The target, apolipoprotein D from Entelegynae spiders, has the sequence: MQLLLLGLVAFFTFLVDSNAQKIKTGKCPAIPVKKNFNVKEYAGVWYEIEKNPTSFEFGSKCTNAVYGDEGGYLSVTNRGVDIKTGKGRSIHGKVTIPDKSVPAKLKVKFDAVPRIGDYWVLDTDYKQYSVVFSCVSVDEALKIEYLWILSRTPTLDENVKESIYKLLDKRKISRDNLSPTIQDC

The starting design, a 65-residue minibinder, has the sequence: GLIPAIAKMLRDIAKNQSPLDALEIAVYLAPFYPGPEAKRALDKLIKELSKAVIEEMKRQKKENQ

Computed backbone of the complex, before any changes:
Amino acid sequence: MQLLLLGLVAFFTFLVDSNAQKIKTGKCPAIPVKKNFNVKEYAGVWYEIEKNPTSFEFGSKCTNAVYGDEGGYLSVTNRGVDIKTGKGRSIHGKVTIPDKSVPAKLKVKFDAVPRIGDYWVLDTDYKQYSVVFSCVSVDEALKIEYLWILSRTPTLDENVKESIYKLLDKRKISRDNLSPTIQDC
Amino acid sequence: GLIPAIAKMLRDIAKNQSPLDALEIAVYLAPFYPGPEAKRALDKLIKELSKAVIEEMKRQKKENQ
């Protein structure tokens, strides 16, 4: 009880950052995703380079995910480090392909979270970068958009990032809330 | 109980800080409380916070004009 309450207080004090602009009016968009997406080639480690900040990831650094090829779906372990305490955190889940005709529109279910999330791979070269989009409809009028730029290493070449920014602009996907993730582990 | 305390906290965040942050937290927390009374209370809160978010967006739009 006391530890959970202290965690909630710390959580809320960090919410004064400018994270709120990921919520928008309108419905979740239909956007192009990676053609001929190969889930086996996608497996392995992906480091978070930039993201729309979430209330759930506040105060974390060195965020990354390890995907294991399980023969038709991926296992996932999200890992991170608490900035204040330096303690590692991890959460395990499963990534599935509900429609095999559009394999880049994946679903993620973490074991400890009673929520299935969208994981749309907008583009990836499998060897350097991935661009991931997720959208949650709140009601008929509002949506919450999440965006991740991922890399096979804790850094990403600036030229590659600039190409990703051009892709986002062409697809009319806002990058106003993108923030870098600290990757100094 | 726990749900009224969560609702009060989120209403305070919406009033004093950001209705957008309060809404995101409410949407995140709702699936953790699946009982029918908790679901009704959290759904009602989400509708209330959504109205507050829309009003805040209108206010921000006027400030940018």

The site combines a hydrophobic strand surface (target I23, V138, L142 and I144) with loops bearing K22, S55, F56, V113 to R115, and D139. Binder helix 2 spans strands and loops, helix 3 lies by target L142, and helix 1 meets target F12. All structures and outcomes here are computed predictions, not assay measurements.

The first variant, L to F at position 23 in helix 2, is predicted to bind about as well as the starting design. Phenylalanine keeps leucine's contacts with target I23 and V138 and adds L142 and I144, but the binder shifts and its M57 leaves target L142. Gain and loss may cancel, and the start remains the working design.

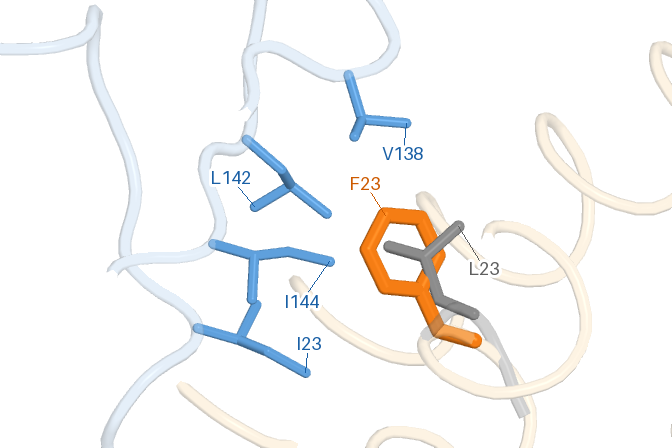
L to F at position 23, with the old side chain gray, the new one orange, and target I23, V138, L142 and I144 blue. Each close-up shows one of several predicted models, with close polar atoms joined by dashes; only those that persist from model to model count as bonds in the text.

S to Y at position 50 in helix 3 comes out far behind in the prediction. Serine only grazes target V138, D139 and L142, and with tyrosine the binder cannot be placed reliably. The space may be too small for a ring, and serine stays.

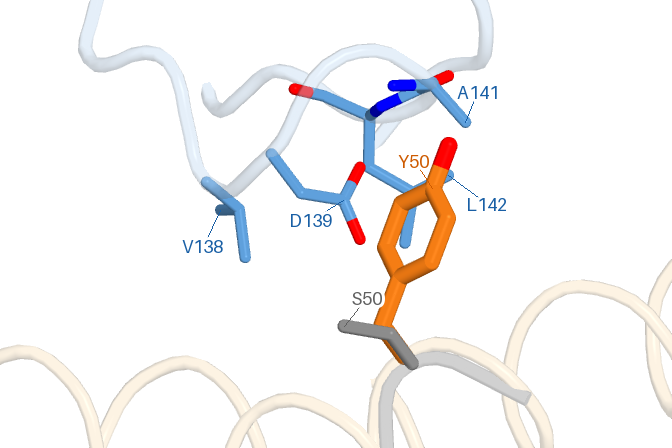
S to Y at position 50, overlaid on the earlier pose beside target V138, D139 and L142.

With M to Y at position 57, also in helix 3, the modelled interface deteriorates sharply. Methionine rests against target I23, K24 and L142, whereas the variant has no dependable pose and is dropped. A bulky, rigid ring probably cannot fit where the flexible chain does.

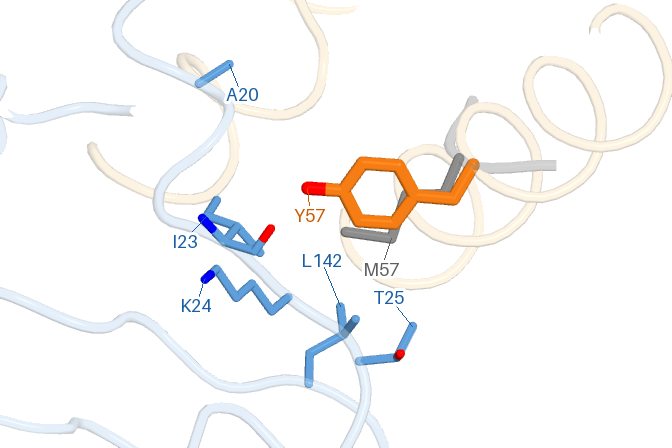
M to Y at position 57, overlaid on the earlier pose beside target I23, K24 and L142.

Pairing D to S at position 21 with E to S at position 24 gives a variant expected to be a weaker binder. In helix 2, D21 only brushes target D17 and N19, but E24 forms a salt bridge with target K22 and hydrogen bonds to S55 and Y146. The serines leave the pose uncertain, and neither is kept. Losing glutamate's reach and charge is a plausible cause, though the two effects cannot be separated.

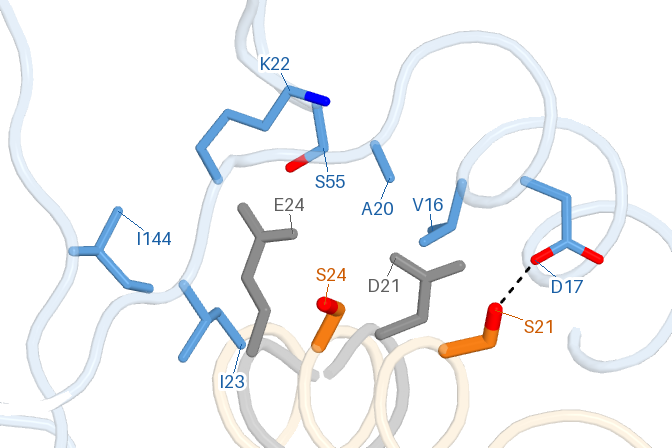
D to S at position 21 and E to S at position 24, near target D17, K22 and S55.

V to L at position 27 is predicted to bind far more weakly. This helix 2 valine sits against target V138 and I144 and makes a backbone hydrogen bond to R115. Leucine yields no trustworthy arrangement, perhaps because its extra length pushes the helix away, so valine remains.

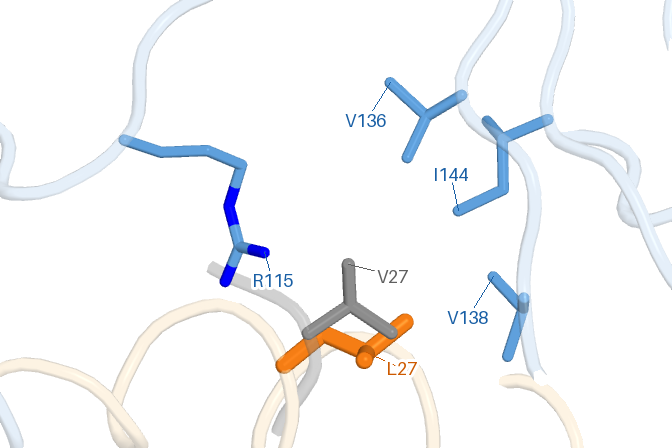
V to L at position 27, among target R115, V138 and I144.

With M to I at position 57, the modelled interface improves. Isoleucine keeps target K24, gives up I23 and L142, and picks up T25. The binder shifts, so that its D21 hydrogen bonds to target S55 and its E24 meets target F56. The compact, branched side chain may help by letting helix 2 settle differently, and it enters the working design.

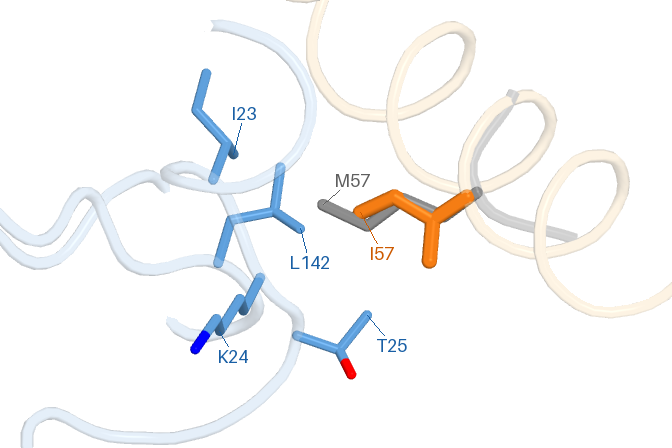
M to I at position 57, with the old binder overlaid on the new pose, near target I23, K24, T25 and L142.

V to N at position 53 in helix 3 is predicted to bind much worse. Valine lies against target L142, and asparagine leaves no well-defined complex. A polar amide presumably suits that leucine poorly, and the mutation is discarded.

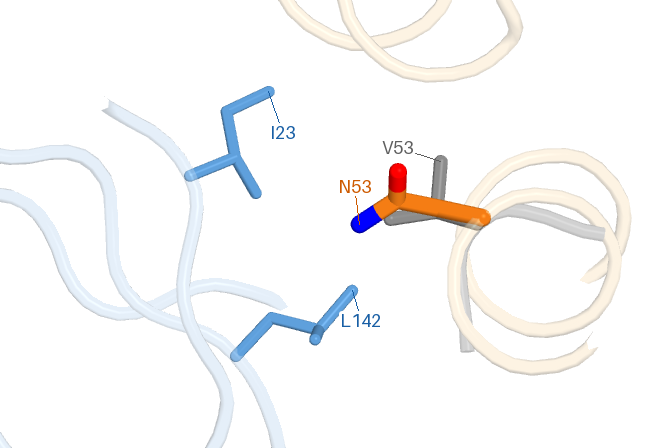
V to N at position 53, overlaid on the earlier pose beside target I23 and L142.

Together, A to V at position 7 in helix 1 and L to V at position 29 in helix 2 come out ahead in the prediction. Neither original residue touches the target consistently, and of the valines only V29 skims it, at L8. Binder D21 also gains packing against target S55. These contacts explain little and single out neither mutation, and both are carried forward.

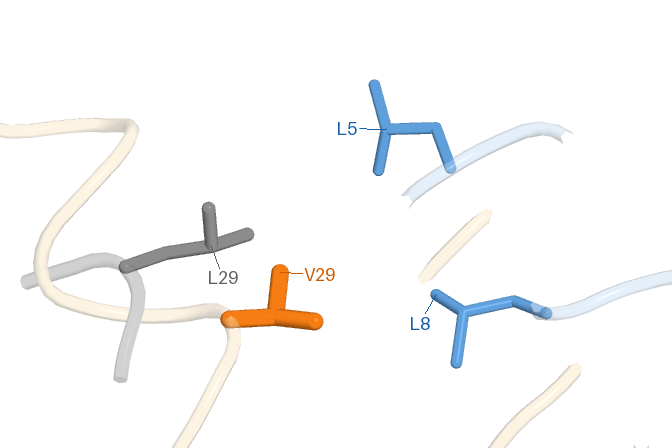
L to V at position 29, near target L5 and L8.

Combining I to H at position 6 in helix 1 with I to L at position 25 in helix 2 is predicted to weaken binding. Position 6 goes from no stable contact to a glancing one with target L8. Position 25 keeps target S55 but trades F56 for F11, while binder D21 loses its hydrogen bond to target S55. A looser hold on that loop may be responsible, though either mutation could cause it, and neither is retained.

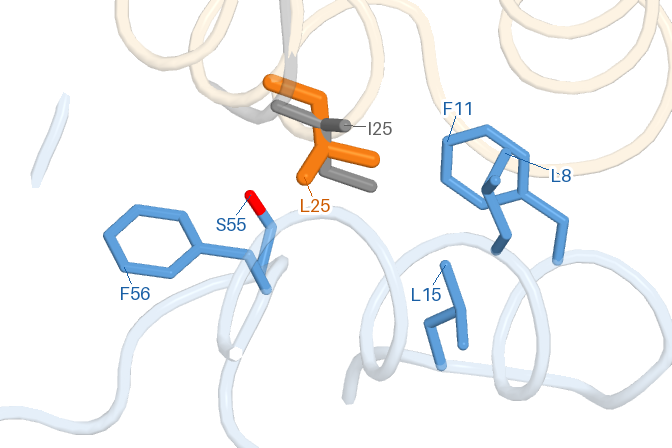
I to L at position 25, near target F11, S55 and F56.

The variant with L to G at position 23 is expected to be a much weaker binder. Leucine covers target V138 in the working design, and without it no reliable pose emerges. Since phenylalanine was tolerated, the position seems to need hydrophobic bulk, and glycine may also destabilize the helix. Leucine stays.

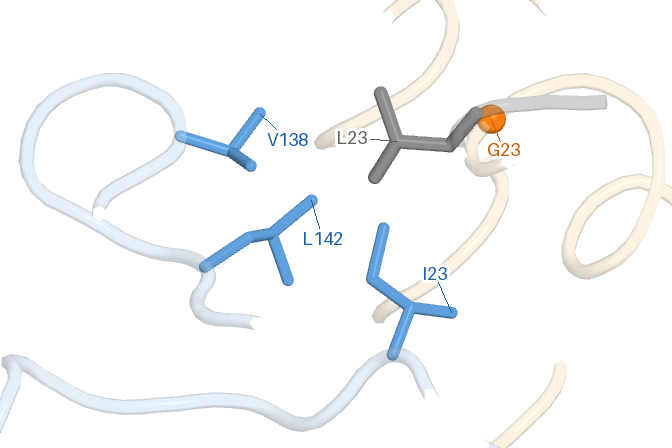
L to G at position 23, facing target I23, V138 and L142.

P to I at position 31 in helix 2 falls far behind in the prediction. Proline nestles against target P114 and R115, whereas the variant's placement is unresolved. The compact ring, which is kept, may supply a shape that this loop favors.

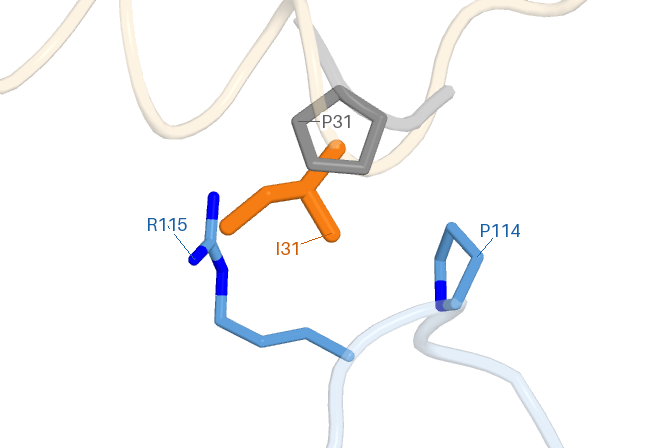
P to I at position 31, overlaid on the earlier pose beside target P114 and R115.

I to R at position 46 in helix 3 is predicted to bind more tightly. Isoleucine scarcely reaches target V138, but arginine lies along it and forms a salt bridge with D139, which also gains a hydrogen bond from binder S50. A long aliphatic stem with a positive tip appears to suit this hydrophobic patch and its acidic edge. Arginine joins the working design.

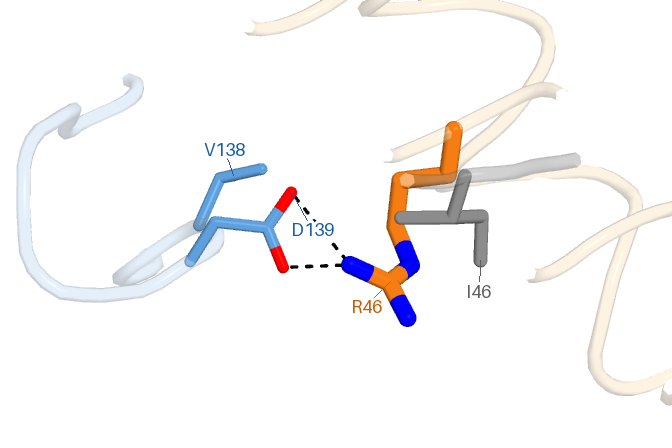
I to R at position 46, beside target V138 and D139.

The modelled interface deteriorates with D to Y at position 21. Aspartate touches and hydrogen bonds to target S55, while tyrosine makes only faint contact with target L15, N19 and A20. The ring apparently cannot repay the lost polar interaction, so aspartate remains.

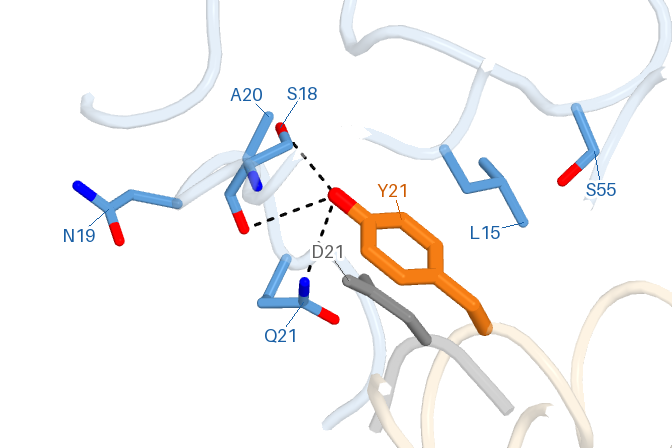
D to Y at position 21, near target L15, N19, A20 and S55.

P to V at position 31 is predicted to bind far worse and is set aside. Valine meets target P114 and R115 just as proline does, so the contacts do not explain the loss. Taken with isoleucine, it suggests that proline's ring or backbone constraint matters more than hydrophobicity.

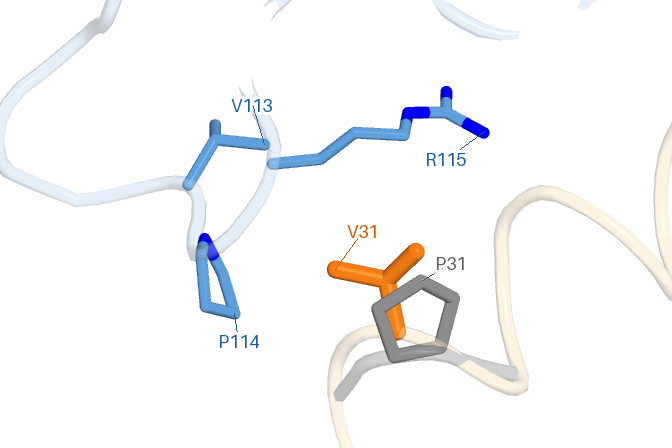
P to V at position 31, beside target V113, P114 and R115.

F to W at position 32 in helix 2 comes out level in the prediction. Both rings rest on target V113 and P114, and binder Y28 gains contact with target R115. The larger ring seems to add little, and phenylalanine is retained.

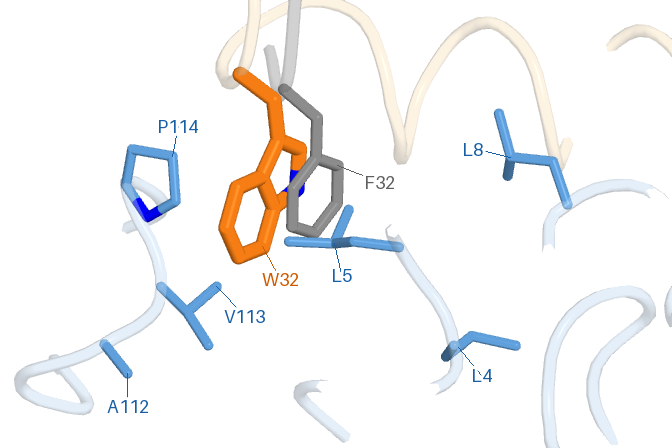
F to W at position 32, near target A112, V113 and P114.

With L to F at position 20 in helix 2, the variant is expected to be a stronger binder and is adopted. Leucine touches target Q21 and I23, phenylalanine only I23, and binder Y28 gains target R115. That gain brought no clear benefit with tryptophan at position 32, so a better fit of the flat ring on target I23 may be the reason.

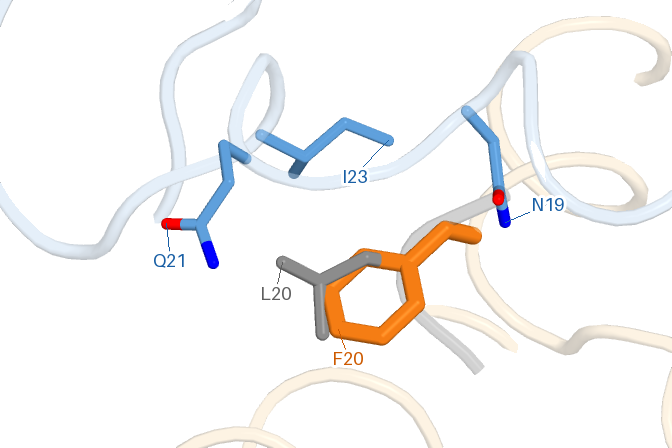
L to F at position 20, near target N19, Q21 and I23.

The best design overall carries A to V at position 7, L to F at position 20, L to V at position 29, I to R at position 46 and M to I at position 57. It has a confidently modelled interface and is predicted to bind far better than the start. Its sequence is: GLIPAIVKMLRDIAKNQSPFDALEIAVYVAPFYPGPEAKRALDKLRKELSKAVIEEIKRQKKENQ

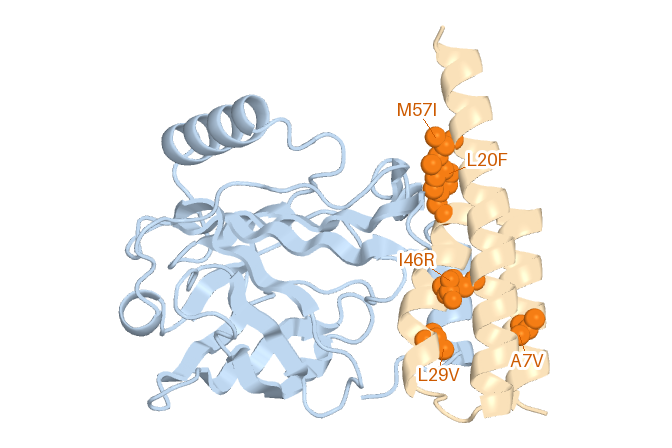
The whole final complex, with the target pale blue, the binder pale orange and the mutated side chains as orange spheres.

The predictions favor a binder anchored by helix 2, with acidic side chains at 21 and 24 for target S55, K22 and Y146. Around them, they favor hydrophobic bulk at 23, a compact valine at 27, proline at 31, and aromatic rings at 20 and 32 for target I23 and the V113 loop. Binder Y28 also meets that loop, but is never varied. On helix 3, they favor arginine at 46 and a small serine at 50 for target D139, valine at 53 for target L142, and isoleucine at 57 for target K24 and T25. They disfavor tyrosine at 21, 50 or 57, serines replacing both acids, glycine at 23, a longer side chain at 27, branched replacements for proline at 31, and a polar amide at 53.